User: The target is 6-phospho-beta-glucosidase from Bacteria, possibly a single domain of it, and the binder is a nanobody. Residues are numbered sequentially along each chain as shown.
Target sequence: MQALKIAVIGGGSSYTPELIEGIIVRYEQLPVTELALVDVESGREKVEIIAALTRRMLKHKGLEQVAVSVHFTLDEAIRGASFVLTQLRVGQAGGARRR
Starting nanobody, the first template: QVQLQESGGGLVQAGGSLRLSCAASGNTFSINLVGWYRQAPGKERELVASIFSVGVTYYADSVKGRFTISRDNAKNTVYLQMNSLKPEDTAVYYCAADTDGIIVVKNYRKGPFDYWGQGTQVTVSS

Predicted complex (target, then binder):
């Protein structure tokens, strides 16, 4: 089993659950082993709530083996990570184009 | 499209300070990450500092405690405050912007960005 860690920047954002759901839906193609949620210190309460929600979403899908971590520095979050994902607001002018 | 323009470079004595600016224009709404890179003669380009739209920052070990990256959203400008400058900081400094939102970590230090400025020379005399 090869490690696949993804760092999610702005992990306390209201859009993060949708991003996490997208990752979960693609698990067969992208078998993530760790989701590292990263935010600024002032967002600590929100990102910890989102982390708890993420763990519940994973449990519901039978993916409890996927680790969820919370970070406030990029150095910690990016250590061993394969990808860094950032947030784009859906519905903005021009629209986000993710493939 | 995004256009980036650096300014603020120049000649400074060791121990001095400079503030670099990276002004963005065009579809600046799509920018997720701005990074400052530098390249000295005969060396590969290296990541110096970066700032994500949400405010998360990164600094190379060689500049921690001396350089500060910041952003003014009203002006669509990212700054690199460089204090306690050393001769080894001499390089052309580039700003770069990511609009994709997905970064392969292996390429992060090399600058996997779509948009680059023209560069500004920083020369630190001993």
């Amino acid at each position: 089993m090869q490690a696949l860690k993804i760092a999610v920047i702005g992990g306390g954002s209201s859009y993060t659950p949708e991003l996490i759901e997208g990752i979960i839906v693609r698990y067969e193609q992208l078998p993530v082993t760790e989701l590292a949620l990263v935010d600024v210190e002032s967002g600590r309460e929100k990102v910890e709530i989102i982390a708890a929600l993420t763990r519940r979403m994973l449990k519901h899908k039978g993916l409890e083996q996927v680790a969820v971590s919370v970070h406030f520095t990029l150095d910690e979050a990016i250590r061993g990570a394969s990808f860094v994902l950032t947030q784009l607001r859906v519905g903005q002018a021009g629209g986000a184009r993710r493939r | 499209q995004v256009q980036l323009q650096e300014s603020g470079g120049g000649l400074v004595q060791a121990g001095g300070s400079l503030r670099l600016s990276c002004a963005a224009s065009g579809n600046t709404f799509s920018i997720n990450l701005v990074g400052w890179y530098r390249q000295a003669p005969g060396k590969e380009r290296e990541l110096v500092a970066s700032i994500f739209s949400v405010g998360v920052t990164y600094y190379a070990d060689s500049v921690k405690g001396r350089f500060t990256i910041s952003r003014d959203n009203a002006k669509n400008t990212v700054y690199l405050q460089m204090n306690s400058l050393k001769p080894e900081d001499t390089a052309v400094y580039y700003c770069a912007a990511d609009t994709d939102g997905i970064i392969v970590v292996k390429n992060y230090r090399k600058g996997p960005f779509d948009y680059w400025g023209q560069g500004t020379q920083v020369t630190v005399s001993s």
The complexes are modeled, and the binding outcomes are predictions drawn from them, not measurements. Take the CDR2 double mutant V54Y/Y58L first. Is it predicted to weaken or strengthen the binder's association with the target?

Model: It is predicted to weaken it, by a large margin, so the template stays as it is. In the template, the binder's V54 packs against the target's G10, and Y58 lies against L74 and D75. The mutant has no reliably modeled pose, so its new contacts can't be read. One inference is that Y54 is too bulky beside G10, while L58 gives up an aromatic ring and a hydroxyl. The two mutations come together, so neither can be blamed alone.

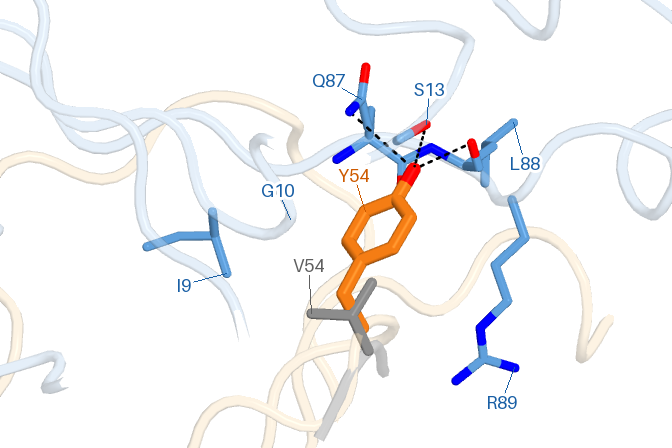
Close-up of V54Y, with the old side chain in gray, the new one in orange and target residues I9, G10, S13, Q87, L88 and R89 in blue. The close-ups each come from a single predicted structure, whose polar contacts are dashed; the text counts only contacts that most of the models share.

User: Now CDR3, with G101D/I103S. Does this mutant lose or gain predicted affinity relative to the template?

Model: It loses predicted affinity, and heavily. The template is unchanged. Both residues work through their backbones: G101 pairs with the target's T86 and makes a further backbone hydrogen bond to it, and I103 pairs with V84. Again the mutant's pose is too uncertain to show what replaces these contacts. The mutations swap a tiny residue for a charged one and a greasy one for a small polar one, which may disturb this strand-like stretch, though the pair doesn't say which matters more.

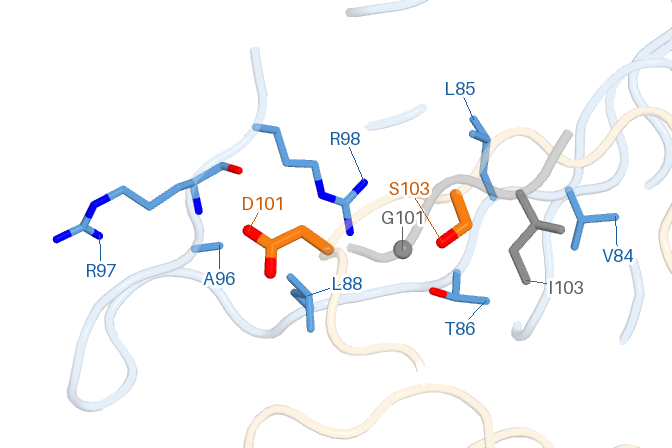
Close-up of G101D and I103S laid onto the earlier design's pose, with target residues V84, L85, T86, L88, A96, R97 and R98.

User: Further along CDR3, could V104R/Y108F give the binder a tighter predicted hold on the target?

Model: Yes, a tighter hold is predicted, and both mutations enter the template. V104 packs on the target's F83, and the longer, positively charged R104 still does. Y108 packs on L74 and I78, and F108 keeps both contacts without the hydroxyl. Losing that polar group against two greasy residues may help, but the contact list is essentially unchanged, so it doesn't explain the gain or divide it between the two mutations.

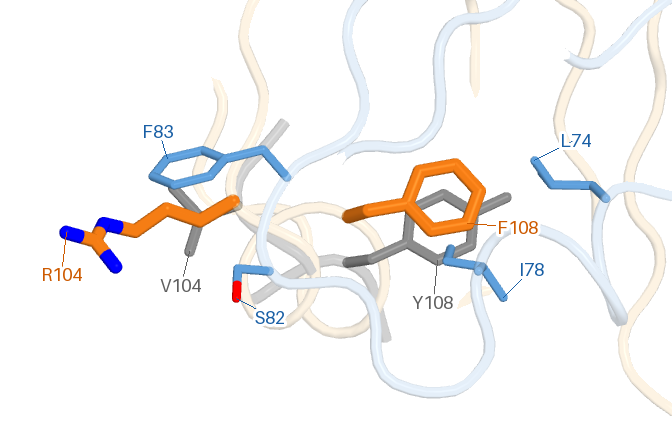
Close-up of V104R and Y108F, with target residues L74, I78, S82 and F83.

User: With R104 and F108 in the template, could D100E in CDR3 boost the binder's predicted avidity for the target?

Model: No, predicted binding stays about level, and D100 is kept. In the template, D100 forms a salt bridge with the target's R97. E100 has the same charge on a side chain one carbon longer, yet it holds no steady contact. Since losing the salt bridge costs almost nothing in the prediction, it probably contributes little here.

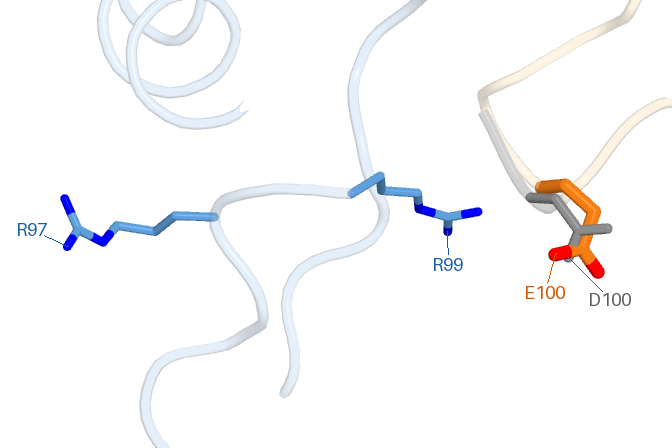
Close-up of D100E, with target residues R97 and R99.

User: Describe the change in predicted affinity resulting from N32I in CDR1.

Model: Predicted affinity falls, plainly though not drastically, so N32 remains. N32 packs on the target's T86 and Q87. I32 keeps T86 but loses Q87, and one backbone hydrogen bond from the binder's G101 to T86 disappears as well. The side chain goes from polar to greasy without gaining a new neighbor, and that narrower contact is a plausible reason for the drop.

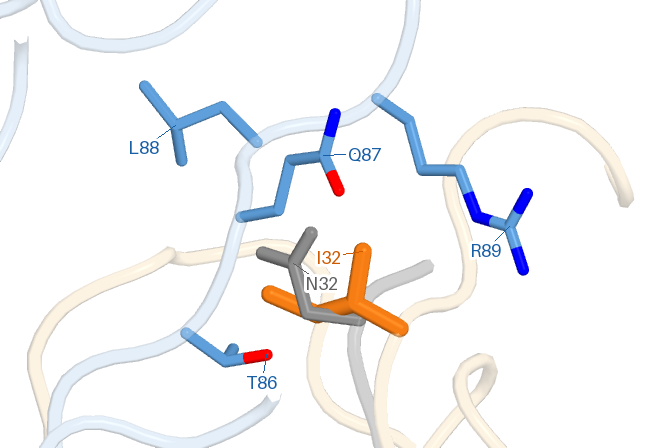
Close-up of N32I, with target residues T86, Q87, L88 and R89.

User: Also in CDR1, does S30E weaken or strengthen the predicted association?

Model: It does neither, and the template keeps S30. The serine has no steady contact with the target, and neither does the glutamate that replaces it. Adding a negative charge at this spot appears to make little difference to the prediction.

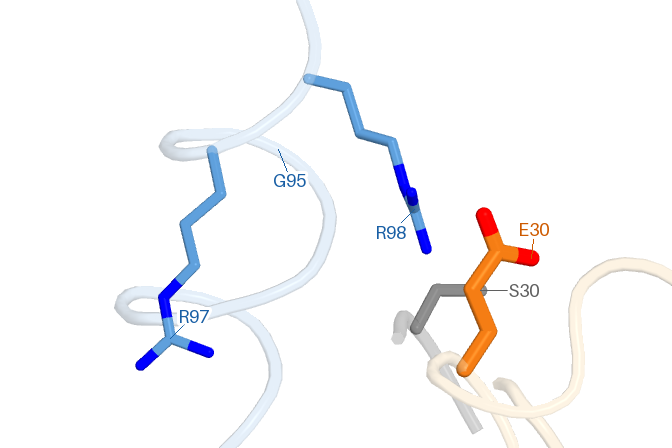
Close-up of S30E, with target residues G95, R97 and R98.

User: And S30Y at the same position: does it lose or gain predicted affinity?

Model: Neither: the prediction is about the same, and S30 stays. Y30 is far larger and aromatic, but it finds no steady partner either. Nearby, the binder's F29 now packs on the target's R89, with no visible benefit. Position 30 seems to sit outside the working interface.

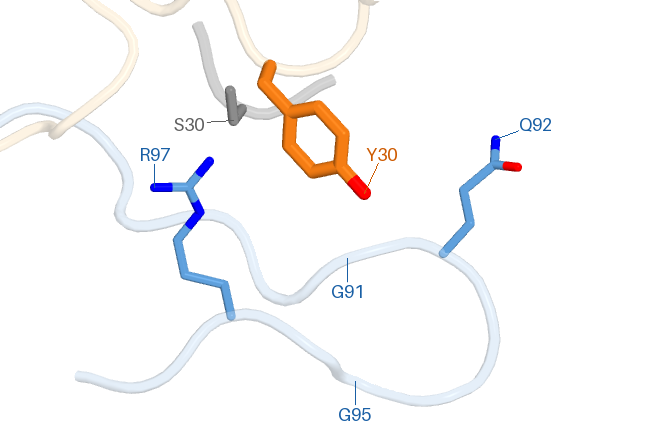
Close-up of S30Y, with target residues G91, Q92, G95 and R97.

User: Back in CDR3, could D98T/D100G give a tighter predicted hold?

Model: No, the predicted hold stays similar, and the template is unchanged. D98 has only a marginal contact with the target's T86, which T98 loses. G100 gives up the salt bridge with R97 but makes a backbone hydrogen bond to T86. Elsewhere, the binder's N32 hydrogen-bonds to T86, the S53 side chain bonds to the backbone of Q87, and V56 packs on L74. These gains may offset the lost charge pair, but the contacts can't settle that.

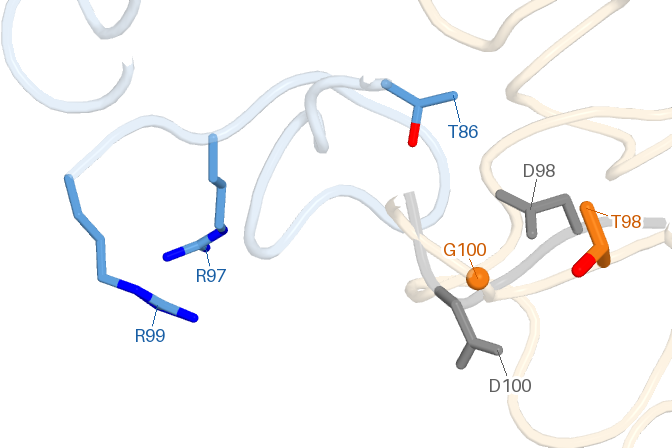
Close-up of D98T and D100G, with target residues T86, R97 and R99.

User: Could R109K, near the end of CDR3, boost predicted avidity?

Model: No, predicted binding likely stays level, and R109 is retained. The arginine makes only a fleeting contact with the target's I78, and the lysine makes no steady one. Both are long and positively charged, so a small effect is unsurprising.

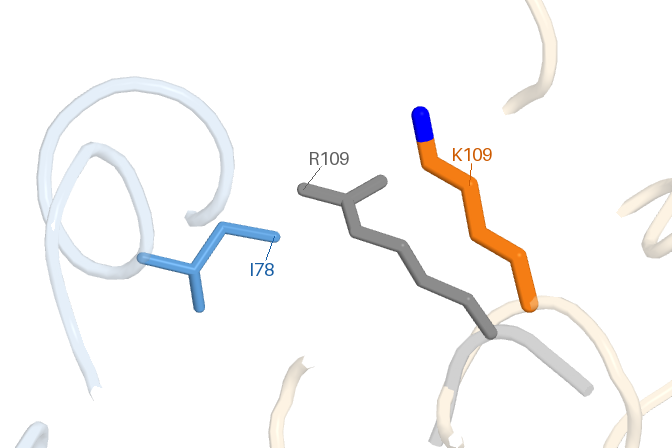
Close-up of R109K, with target residue I78.

User: Describe the change in predicted affinity from T57K/D100Y, which pairs CDR2 with CDR3.

Model: Predicted affinity holds steady, and neither mutation is adopted. Residue 57 has only a slight contact with the target's L74, as threonine or as lysine. At position 100, the salt bridge with R97 gives way to Y100 packing on R99. The binder's D61 also comes close to the target's D75, and two negative charges should repel. Any such cost is not visible in the overall result.

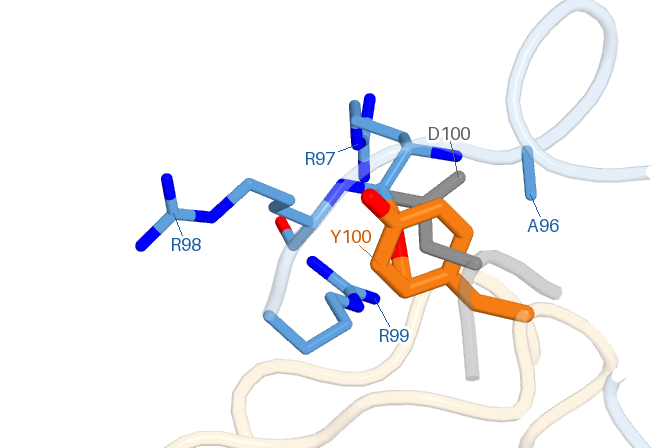
Close-up of D100Y, with target residues A96, R97, R98 and R99.

User: F108 is in the template now. Does F108T weaken or strengthen the predicted association?

Model: It weakens it greatly, so F108 stays. The phenylalanine packs on the target's L74 and I78. With threonine there, no dependable pose emerges. This mutation is tested alone, so the loss belongs to it: a small, partly polar side chain probably can't replace a large aromatic one against these greasy residues.

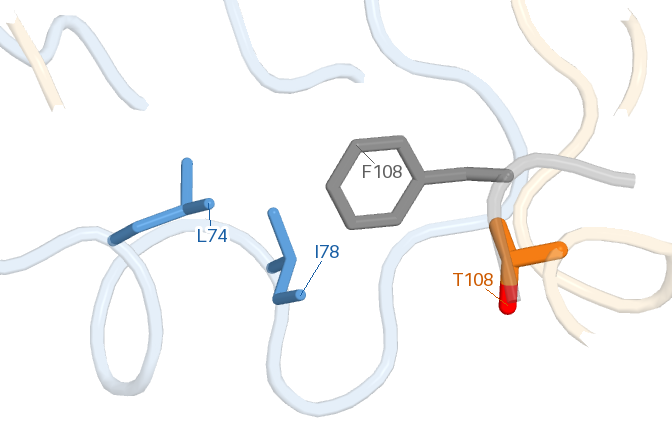
Close-up of F108T, with target residues L74 and I78.

User: In CDR2, does F52L lose or gain predicted affinity?

Model: It loses a great deal of predicted affinity, and F52 is kept. This phenylalanine touches four target residues: I9, L74, V84 and T86. The mutant's pose is too unsure to read. Leucine is also greasy, so greasiness alone seems not to be enough; the likely shortfall is the size and flat face of the aromatic ring. This too is a single mutation, so the effect is its own.

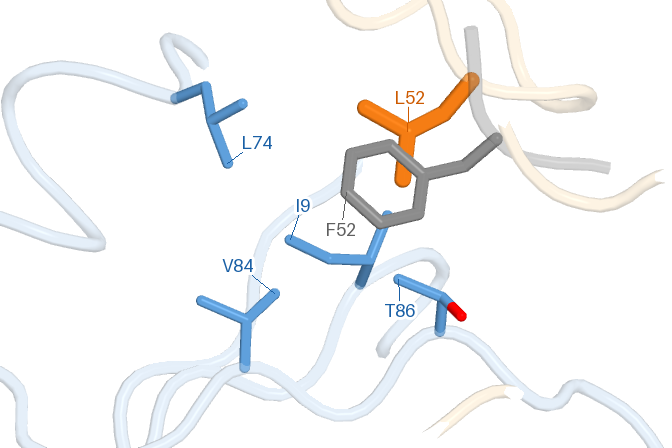
Close-up of F52L, with target residues I9, L74, V84 and T86.

User: Could N32M/K106P, in CDR1 and CDR3, give the binder a tighter predicted hold?

Model: Yes, the hold is predicted to be tighter, and the template takes on both mutations. N32 packs on the target's T86 and Q87, while M32 packs on T86 and L88. A long, flexible, greasy side chain suits a leucine, which may help. Position 106 has no steady contact before or after, so any contribution from P106 would be indirect, and the pair leaves its share open. The gain comes even though G101 loses a backbone hydrogen bond to T86 and the binder's D61 sits near the like-charged D75.

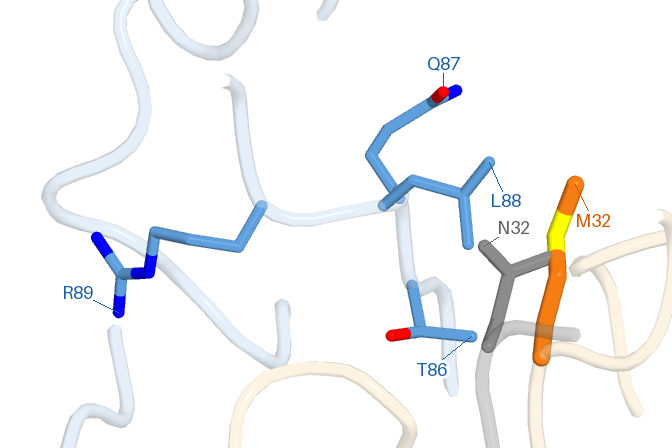
Close-up of N32M, with target residues T86, Q87, L88 and R89.

User: With M32 and P106 in place, could Y58F/V105L boost predicted avidity?

Model: No, it likely reduces binding, and the predicted loss is large. The template keeps Y58 and V105. F58 still packs on the target's L74 and D75 and adds I78. L105 keeps A81, S82 and its backbone pairing with S82, but loses I78 and F83. V56 gains L74, while V54 loses I9. The larger leucine may fit this patch less well than valine, though the lost tyrosine hydroxyl could matter too.

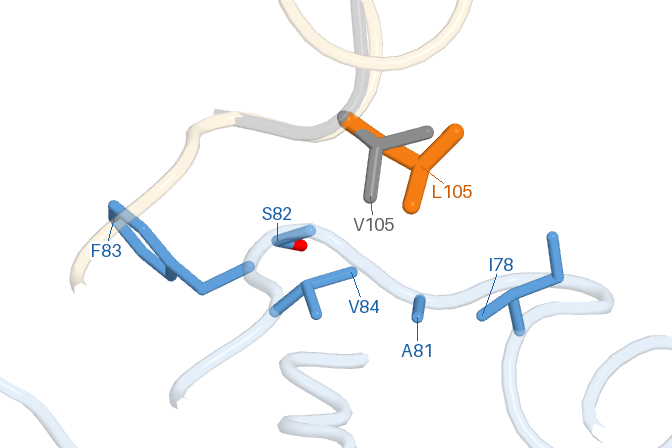
Close-up of V105L, with target residues I78, A81, S82, F83 and V84.

User: Describe the change in predicted affinity from V54N/R104W.

Model: Predicted affinity falls sharply, so V54 and R104 remain. V54 packs on the target's I9, G10 and R89; N54 trades all of that for a hydrogen bond to D39. W104 still packs on F83 but has lost the arginine's positive charge. M32 also lets go of T86, and a regained backbone hydrogen bond from G101 to T86 doesn't compensate. Swapping a greasy side chain for a polar one at 54 is a likely contributor, but the pair can't isolate it.

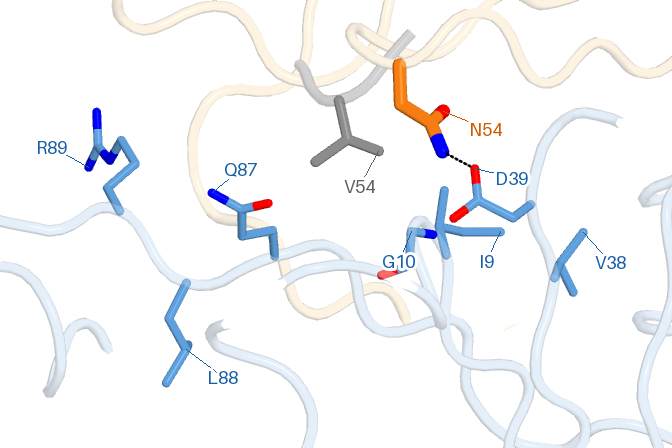
Close-up of V54N, with target residues I9, G10, V38, D39, Q87, L88 and R89.

User: Does P112A, late in CDR3, weaken or strengthen the predicted association?

Model: It strengthens it, and A112 joins the template. Neither the proline nor the alanine has a steady contact with the target, so the contacts don't explain the gain. Alanine restrains the backbone less than proline does, so an indirect effect on the loop is possible, but that is only an inference.

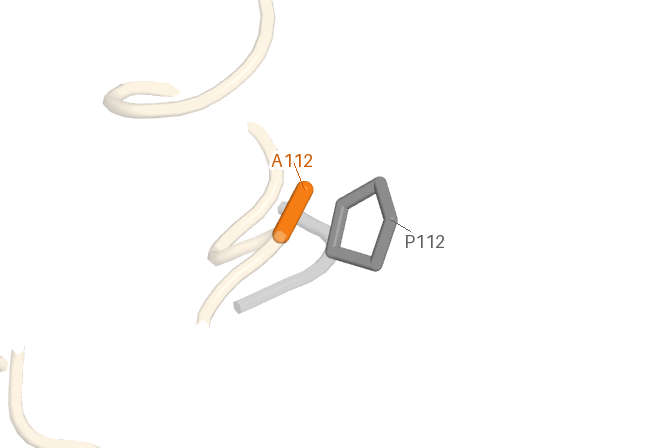
Close-up of P112A, with no target residue close enough to be drawn.

User: On that template, does Y58G/I103E lose or gain predicted affinity?

Model: It loses predicted affinity, by a wide margin, and the template stands. Y58 packs on the target's L74 and D75, whereas G58, with no side chain to offer, only grazes L74. E103 keeps the backbone pairing with V84 despite its new charge. The whole pose shifts, and M32 loses Q87. The missing tyrosine is a reasonable suspect, but the glutamate can't be cleared.

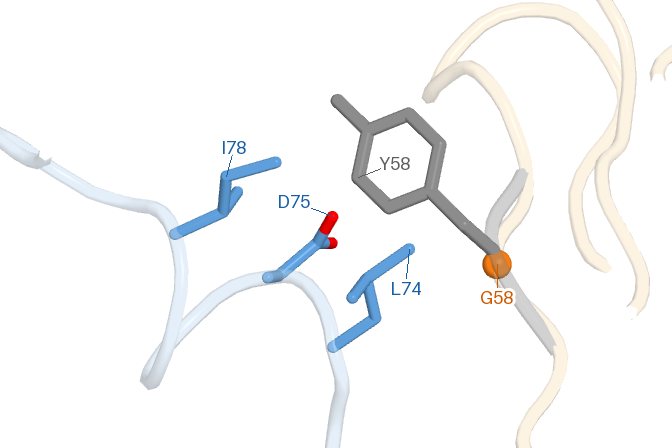
Close-up of Y58G, with target residues L74, D75 and I78.

User: Could G101L/I103V give a tighter predicted hold?

Model: No, a looser hold is predicted, a plain loss rather than a drastic one, so G101 and I103 stay. Both backbone pairings survive, 101 with the target's T86 and 103 with V84. L101 even adds a backbone hydrogen bond to T86, and I102 now packs on F83. The contacts therefore don't explain the drop.

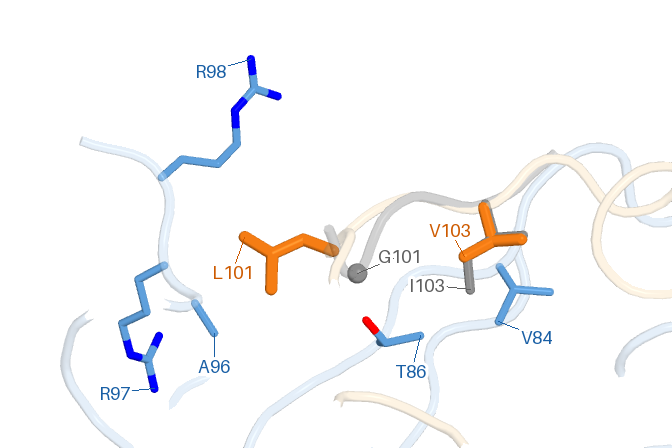
Close-up of G101L and I103V, with target residues V84, T86, A96, R97 and R98.

User: Which design is the overall best, and what does this target want from a binder?

Model: The best is the template with A112. It differs from the start by N32M, V104R, K106P, Y108F and P112A, and is predicted to bind far better than the start.
Final sequence: QVQLQESGGGLVQAGGSLRLSCAASGNTFSIMLVGWYRQAPGKERELVASIFSVGVTYYADSVKGRFTISRDNAKNTVYLQMNSLKPEDTAVYYCAADTDGIIRVPNFRKGAFDYWGQGTQVTVSS

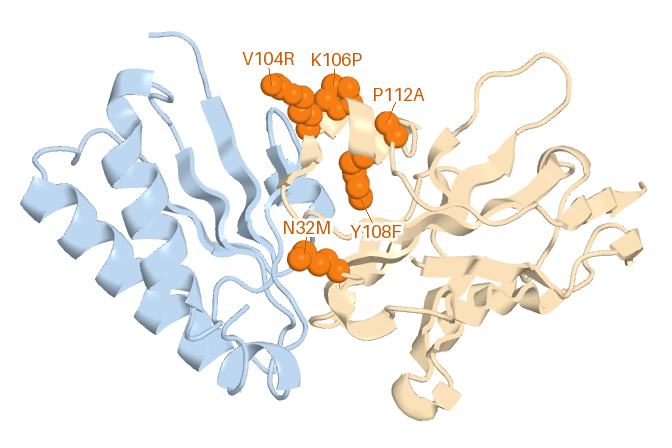
The whole final complex, with the target in pale blue, the binder in pale orange and the side chains that differ from the start as orange spheres.

The predictions favor a greasy, aromatic core. Position 52 needs phenylalanine against I9, L74, V84 and T86, and position 108 needs a large aromatic against L74 and I78; leucine at 52 and threonine at 108 each fail badly on their own. Tyrosine at 58 is worth keeping, since leucine, phenylalanine and glycine all accompany large losses, though always beside a second mutation. The same doubt covers 54 and 105, where valine is the safe choice.

CDR3 also lines up its backbone with T86, V84 and S82. Keep glycine at 101 and isoleucine at 103: every pair that changes them is predicted to be worse, even when the pairing survives. At 32, a long, greasy methionine looks better than isoleucine, with K106P sharing the credit. At 104, arginine came in with a gain and tryptophan with a loss, both in pairs.

Positions 30, 100 and 109 tolerate change, so effort there is likely to return little, and the salt bridge from D100 to R97 seems dispensable. Avoid shrinking the aromatics or putting polar groups where the binder meets greasy target residues. And as P112A shows, a residue that never touches the target can still shift the prediction.